# Designing a minibinder for a sulfur transferase

The target is a TIGR01244 family sulfur transferase from Alteromonadaceae.

Target sequence: MSIVNLNDHFSVSGELNKQQLSELIENGLTMLINVRPDNETDQQKTSREWKLLCDSLGVSYQHIPVNSGCYAKQQIALFKQVLEQQNGLVHCFCRSGTRAAHLWALSQKEQSSFQQLQRICSSKGYDLSAIKDYFAD

Starting binder: NSSSAPPGSPAGRAARRERYRAALPIFERHIARLIRLRVRLIAQIGSGSVSGGAAEEAEARLAIVQEFIVLFRREAAKLRRKLA

Computed backbone of the complex, before any changes:
């Protein structure tokens, strides 16, 4: 899975290997957000393992586990808060990057329309149709 | 915006060199931090001040630290060659 920049300060992917993590650090990574629940696949690095790695590398780490299509207001608020606290690159991953892109778009709801966010995300391979109803207000 | 310039053009080459110049000190800072952490972890493990699960965690951290020192030194060396 490749790293996909949704803007100059935020990127998404599937699960990272160490070369991809090194690339993110090269680009100024300050915060890694894992939105993948533990134990989705047998070979998955756990959130505890990710935290140990990030702590060792001096990168901030946040685990916000979500299931596809199930984004609670509290999860969206925490995601937005985490983004607002960072001055460097923030990266978010799940299995494919789709949940990460969904949470990013939901966190941008007050600054951008659904149409604008869908245009950005779909041009980069992420469809936001499943979260359109979150923008209905 | 640097992605819009052809890679072989003067603008594309200048953008790549600027990225390399910006990245090198980032790796150097991380390497320095990792080396300081390695010293602390070796001392902690060698003194016996931790035991059981805490010792296992300290050894796991040391393994990570040593792996990334190697990786980041390789990346920094690549960047130095590209800037030479």
């Amino acid at each position: 899975m490749s790293i996909v920049n949704l803007n100059d300060h935020f990127s998404v992917s599937g699960e990272l290997n160490k070369q991809q993590l090194s690339e993110l650090i090269e680009n100024g990574l300050t915060m890694l957000i894992n939105v993948r629940p533990d134990n989705e696949t047998d070979q998955q690095k756990t959130s505890r393992e990710w935290k140990l790695l990030c702590d060792s590398l001096g990168v901030s780490y946040q685990h916000i586990p979500v299931n596809s299509g199930c984004y609670a207001k509290q999860q969206i608020a925490l995601f937005k808060q985490v983004l607002e606290q960072q001055n460097g690159l923030v990266h978010c991953f799940c299995r494919s990057g789709t949940r990460a892109a969904h949470l990013w778009a939901l966190s941008q709801k007050e600054q951008s329309s659904f149409q604008q966010l869908q245009r950005i995300c779909s041009s980069k391979g992420y469809d936001l149709s499943a979260i359109k109803d979150y923008f209905a207000d | 915006n640097s992605s819009s310039a052809p890679p072989g053009s003067p603008a594309g080459r200048a953008a790549r060199r600027e990225r390399y110049r910006a990245a090198l000190p980032i790796f150097e800072r991380h390497i320095a931090r990792l080396i300081r952490l390695r010293v602390r972890l070796i001392a902690q493990i060698g003194s016996g001040s931790v035991s059981g699960g805490a010792a296992e965690e300290a050894e796991a951290r040391l393994a990570i630290v040593q792996e990334f020192i190697v990786l980041f030194r390789r990346e920094a060396a690549k960047l130095r060659r590209k800037l030479a």

All structures and outcomes below are a model's predictions, and none has been checked by experiment.

## Trial 1

Q: What does Phe72→Leu + Glu75→Ser do in the binder's second helix?

A: Predicted affinity is far lower, so the starting design remains the incumbent. Phe72 rests against the target's Ser22, Ile25 and Leu57, while Glu75 sits near the like-charged target Glu26. Losing the ring may outweigh any relief from repulsion, but the variant cannot be placed reliably.

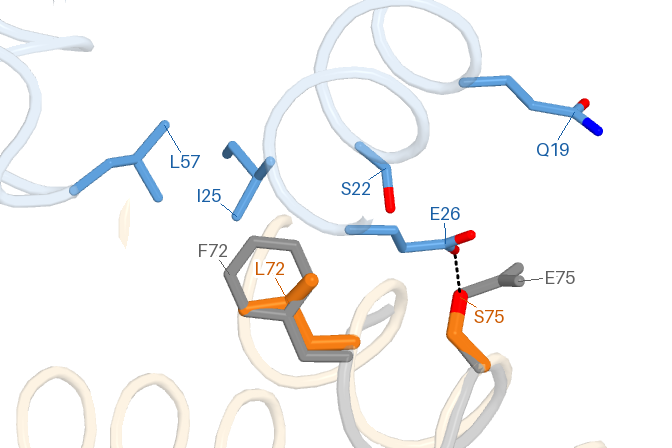
Phe72→Leu + Glu75→Ser near target Ser22, Ile25, Glu26 and Leu57, with old side chains gray, new ones orange and target residues blue. In every panel, a dashed line is a polar contact in that particular model; the text counts only contacts that most of the models share.

## Trial 2

Q: How does Arg33→Met + Ile64→Val + Glu75→Val + Leu79→Met fare?

A: By the model, this variant is much less likely to bind, and its position is uncertain. Methionine cannot reproduce the hydrogen bonds from Arg33, in the first helix, to the target backbone at Asp55 and Ser56. Valine also shortens the side chain meeting target Leu52 and Leu53. Either loss could contribute.

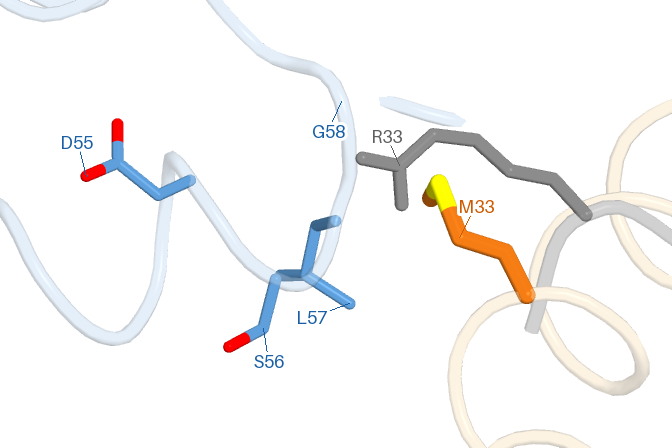
Arg33→Met beside target Asp55, Ser56, Leu57 and Gly58.

## Trial 3

Q: What about Phe68→Trp, in the second helix?

A: The replacement is predicted to be advantageous and joins the incumbent. Phenylalanine contacts the target's Lys18, Leu21, Leu53 and Leu57. Tryptophan keeps these and adds Ser22, suggesting that its larger ring fills this leucine-rich patch more completely.

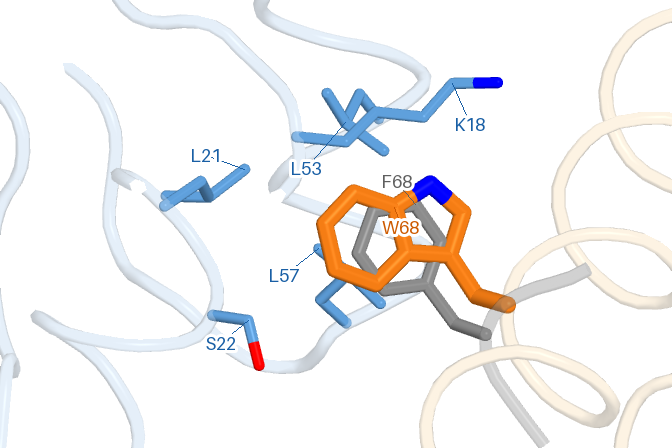
Phe68→Trp among target Lys18, Leu21, Ser22, Leu53 and Leu57.

## Trial 4

Q: What happens with Leu37→Trp, in the first helix?

A: Predicted affinity falls sharply. Leucine lies against target Ser56, whereas tryptophan meets Asp55 instead, and binder Glu57 loses contact with target Leu52. The bulky ring may shift how the helices sit.

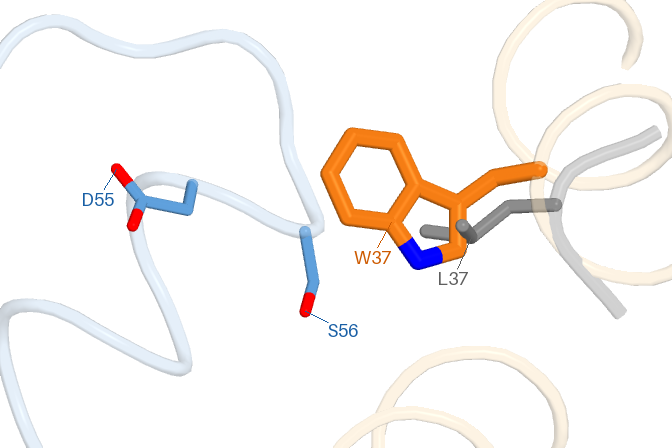
Leu37→Trp beside target Asp55 and Ser56.

## Trial 5

Q: How does the second helix take Glu67→Met + Glu75→Ile?

A: The pair is predicted to be very damaging, and no dependable complex emerges. Glu67 forms a salt bridge with target Lys18, which uncharged methionine cannot supply. Glu75 only grazes target Gln19 and Ser22, though its replacement may matter too.

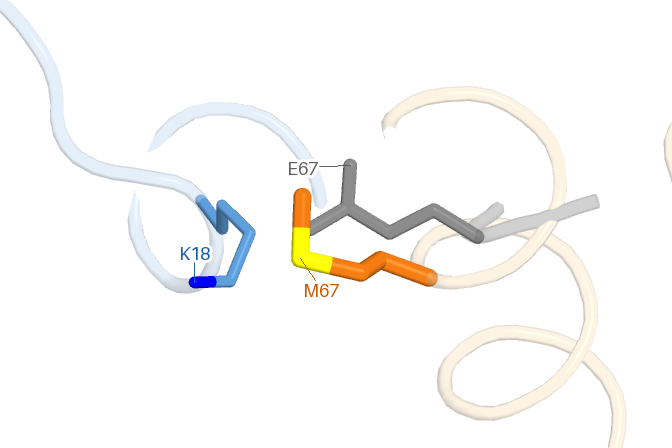
Glu67→Met beside target Lys18.

## Trial 6

Q: What does Glu75→Thr do alone?

A: The design is less likely to bind, by the model. Faint contacts with target Gln19 and Ser22 become faint contacts with Ser22 and Glu26, and binder Arg33 gains contact with target Gly58. These shifts do not explain the decline.

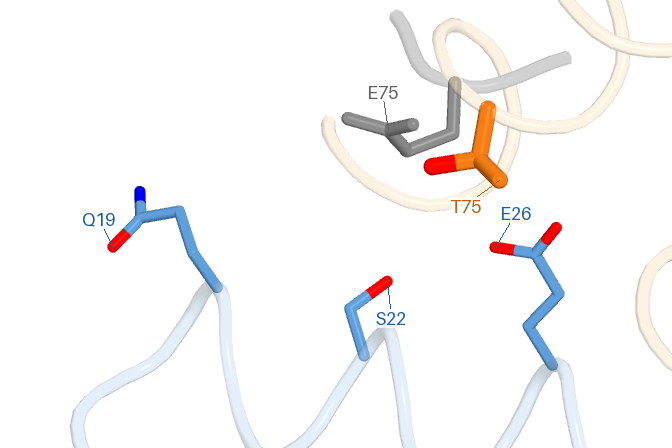
Glu75→Thr near target Gln19, Ser22 and Glu26.

## Trial 7

Q: What comes of Leu34→Phe + Glu57→Arg + Ile64→Ser + Trp68→Glu?

A: Predicted affinity is much lower, with no trustworthy binding geometry. Polar side chains replace Ile64 and Trp68, which cover target leucines including Leu53. Binder Glu57's salt bridge with target Arg48 gives way to a possible repulsion, and binder position 34 grows bulkier beside target Leu57. Their separate costs are unknown.

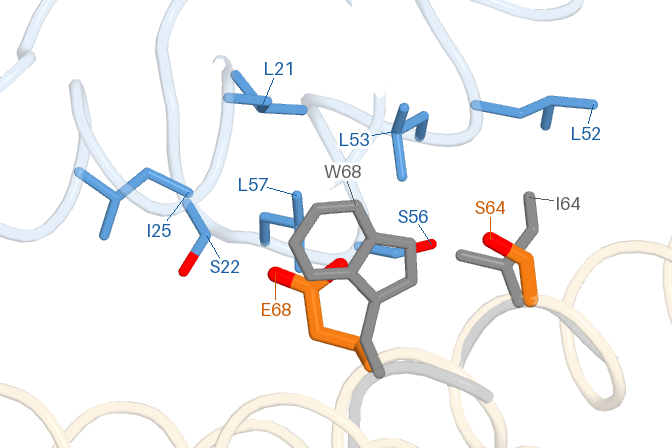
Trp68→Glu + Ile64→Ser, overlaid on the incumbent's pose, near target Leu21, Leu52, Leu53 and Leu57.

## Trial 8

Q: How does Ile26→Leu, in the first helix, compare?

A: It is predicted to be damaging. Both side chains merely brush target Ile25 and Glu26, with leucine also approaching Gly28, so the contacts offer no clear reason.

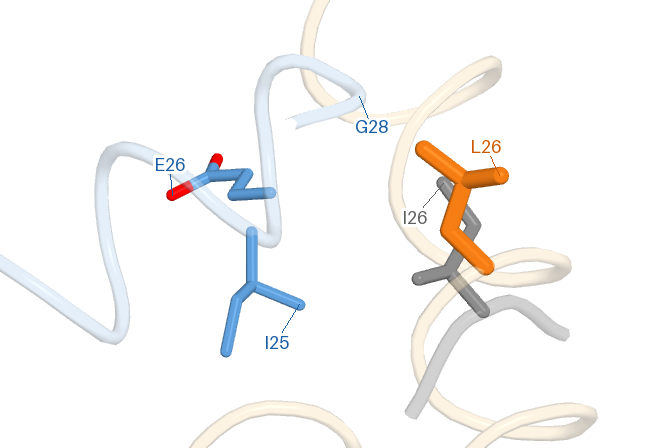
Ile26→Leu near target Ile25, Glu26 and Gly28.

## Trial 9

Q: What follows from Phe27→Arg + Arg33→Gln in the first helix?

A: The pair is predicted to be tolerated, with little net change, and the incumbent stays. Arg27 keeps phenylalanine's contact with target Glu26, adding a salt bridge to it and a hydrogen bond to target Ser22. Gln33, however, loses arginine's bonds to the target backbone. Gains and losses may cancel.

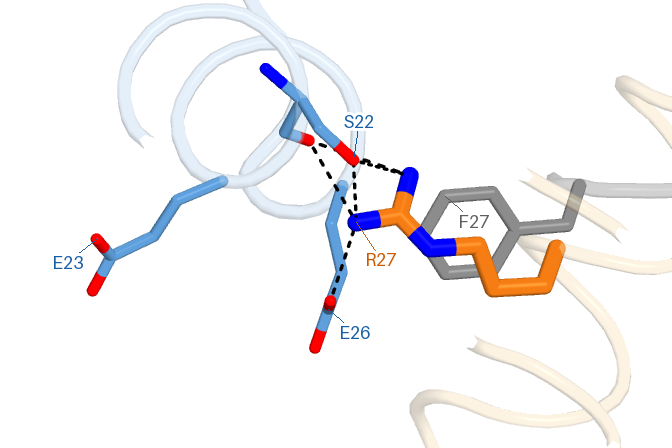
Phe27→Arg near target Ser22, Glu23 and Glu26.

## Trial 10

Q: And Phe27→Ile + His30→Tyr, in the same helix?

A: Predicted affinity is higher, and both replacements carry forward. Ile27 retains the contact with target Glu26. Tyr30 stays against target Ile25, trading histidine's hydrogen bond to the target's Leu57 backbone for contact with Val59. Extra nonpolar packing may help, but neither replacement is tested alone.

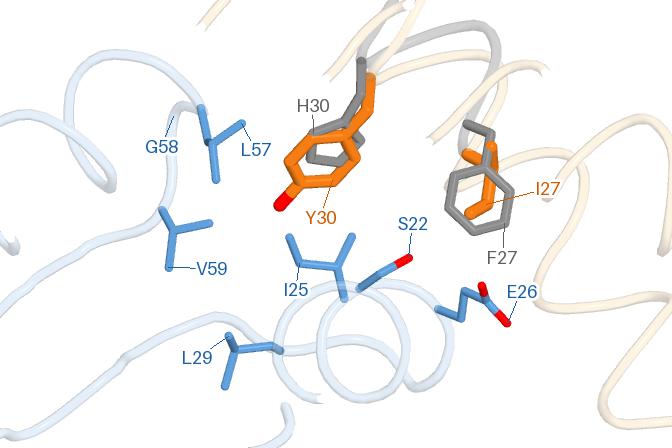
His30→Tyr + Phe27→Ile near target Ile25, Glu26, Leu57 and Val59.

## Trial 11

Q: What is the effect of Arg33→Lys + Ala60→Glu + Ile64→Thr + Leu71→Phe?

A: The model finds binding less likely. Glu60 gains a salt bridge with target Arg48, and Phe71 meets target Lys18, Gln19 and Ser22 more fully than leucine does. But Lys33 loses the backbone bond to target Ser56, Thr64 hardly reaches target Leu53, and Trp68 parts from target Ser22 and Leu57. The new contacts apparently cannot offset these losses.

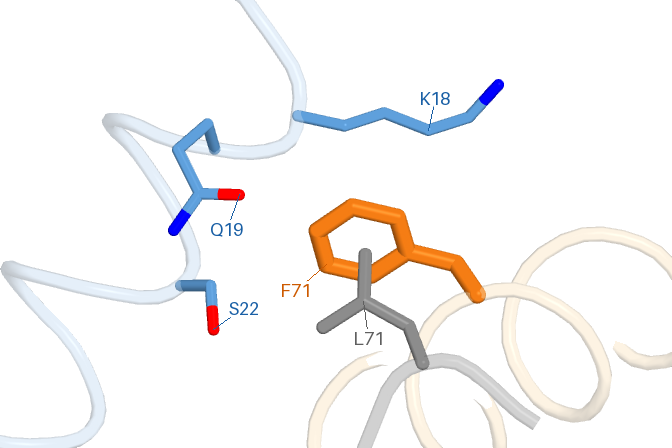
Leu71→Phe beside target Lys18, Gln19 and Ser22.

## Trial 12

Q: How does Ile26→Val + Arg33→Ile + Arg61→Asp + Ile64→Asn turn out?

A: The combination is predicted to be severely damaging and leaves the binder's placement unresolved. In the incumbent, Ile26 touches target Ile25, Arg33 bonds to the target's Ser56 backbone, and Arg61 and Ile64 cover target Leu52. Short polar residues probably cover that leucine poorly, and isoleucine's side chain cannot donate a hydrogen bond.

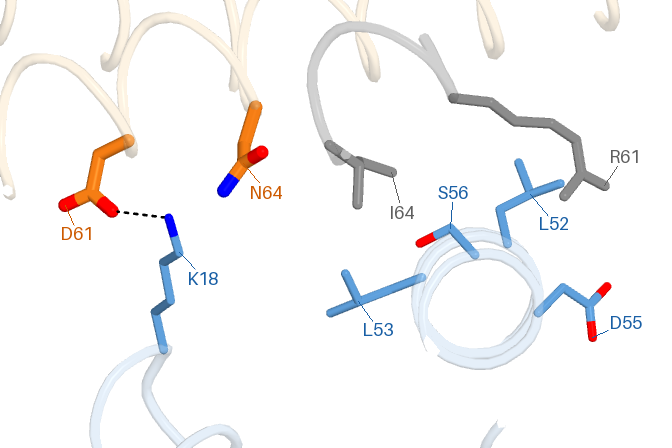
Ile64→Asn + Arg61→Asp near target Leu52, Leu53 and Ser56.

## Trial 13

Q: What does Arg33→His + Leu37→Trp do?

A: Binding becomes far less likely, by the model. Arg33's hydrogen bond and Leu37's packing, both at target Ser56, dwindle to glancing contacts, and binder Ile26 leaves target Ile25. As in trial 4, tryptophan may fit poorly here, though histidine could share the blame.

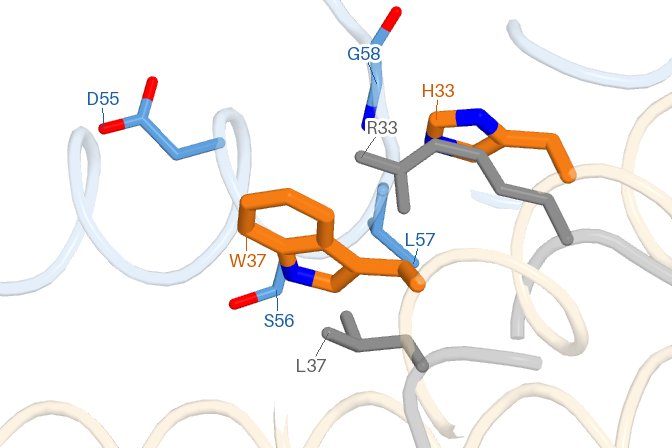
Arg33→His + Leu37→Trp beside target Asp55, Ser56, Leu57 and Gly58.

## Trial 14

Q: Where does Ile26→Met + Leu34→Met + Leu37→Ala + Ala60→Ser lead?

A: Predicted affinity drops steeply, and the model settles on no convincing arrangement. Ile26, Leu34 and Leu37 lie against target Ile25, Leu57 and Ser56 respectively, while Ala60 skims target Leu52. Flexible methionines and a small alanine plausibly loosen the first helix's fit.

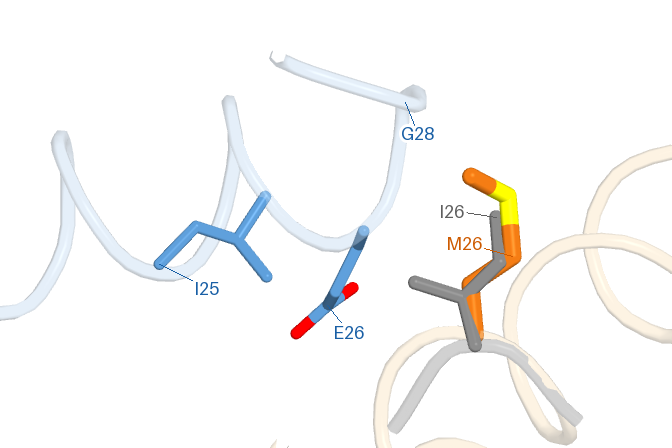
Ile26→Met, overlaid on the incumbent's pose, near target Ile25, Glu26 and Gly28.

## Trial 15

Q: What about Leu37→Phe + Leu71→Phe, one in each helix?

A: Predicted affinity is lower. Phe37 keeps the contact with target Ser56, and Phe71 spreads over target Lys18, Gln19 and Ser22. Trp68 loses Ser22, as in trial 11, so a ring at binder position 71 may compete with it for space.

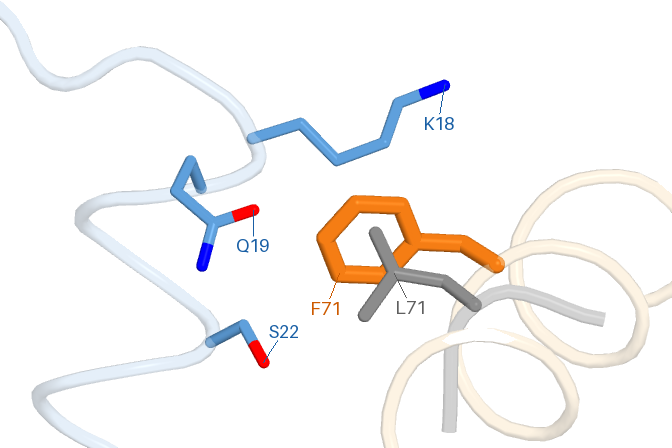
Leu71→Phe near target Lys18, Gln19 and Ser22.

## Trial 16

Q: How does Ala23→Gln + Tyr30→His + Ile35→Leu + Glu75→Gln fare?

A: By the model, it is more likely to bind, and it becomes the incumbent. Gln23, in the first helix, keeps alanine's contact with target Glu26 and adds a hydrogen bond to target Asn27. Gln75 replaces a like charge near Glu26 with a hydrogen bond. His30 regains its bond to the target's Leu57 backbone, while position 35 makes no lasting contact before or after. Better polar pairing is a plausible cause, though no replacement is isolated.

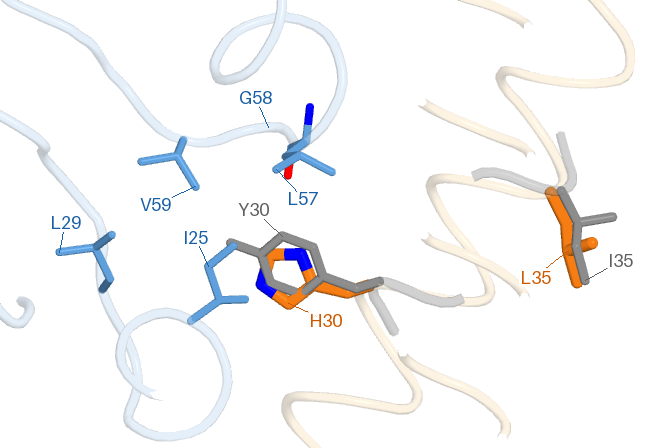
Tyr30→His + Ile35→Leu with target Ile25, Leu57 and Val59.

## The resulting design

The best design comes from trial 16 and has far higher predicted affinity than the start. It carries Ala23→Gln + Phe27→Ile + Ile35→Leu + Phe68→Trp + Glu75→Gln, with histidine restored at position 30.

Final binder: NSSSAPPGSPAGRAARRERYRAQLPIIERHIARLLRLRVRLIAQIGSGSVSGGAAEEAEARLAIVQEWIVLFRRQAAKLRRKLA

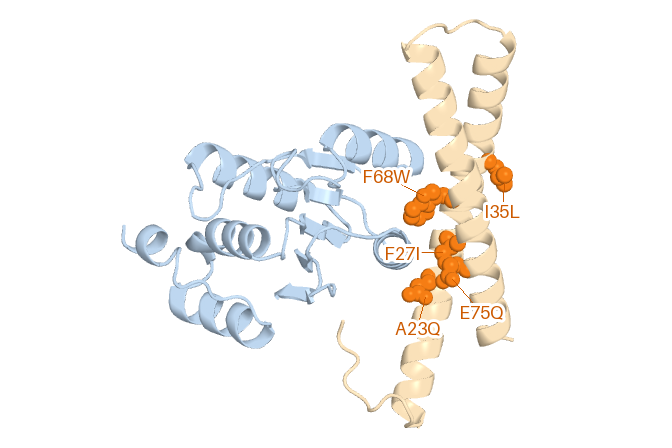
The final complex, with the target pale blue, the binder pale orange and side chains that differ from the start as orange spheres.

## What this target wants

The predictions favor nonpolar cover for the target's Leu21, Ile25, Leu52, Leu53 and Leu57, supplied by binder Ile64, Trp68 and Phe72. Tryptophan at 68 is the only gain traced to a single replacement.

Around that patch, they favor matched polar partners: binder His30 and Arg33 for the target backbone from Asp55 to Leu57, Glu67 for target Lys18, and glutamines at 23 and 75 for target Asn27 and Glu26. Binder Ile27 also lies against Glu26. Most of this evidence comes from combined replacements.

They disfavor tryptophan in place of binder Leu37, leucine at 26 and threonine at 75. Combinations that shrink Ile64, make positions 64 or 68 polar, or put phenylalanine at 71 also fare worse, even when they add contacts elsewhere.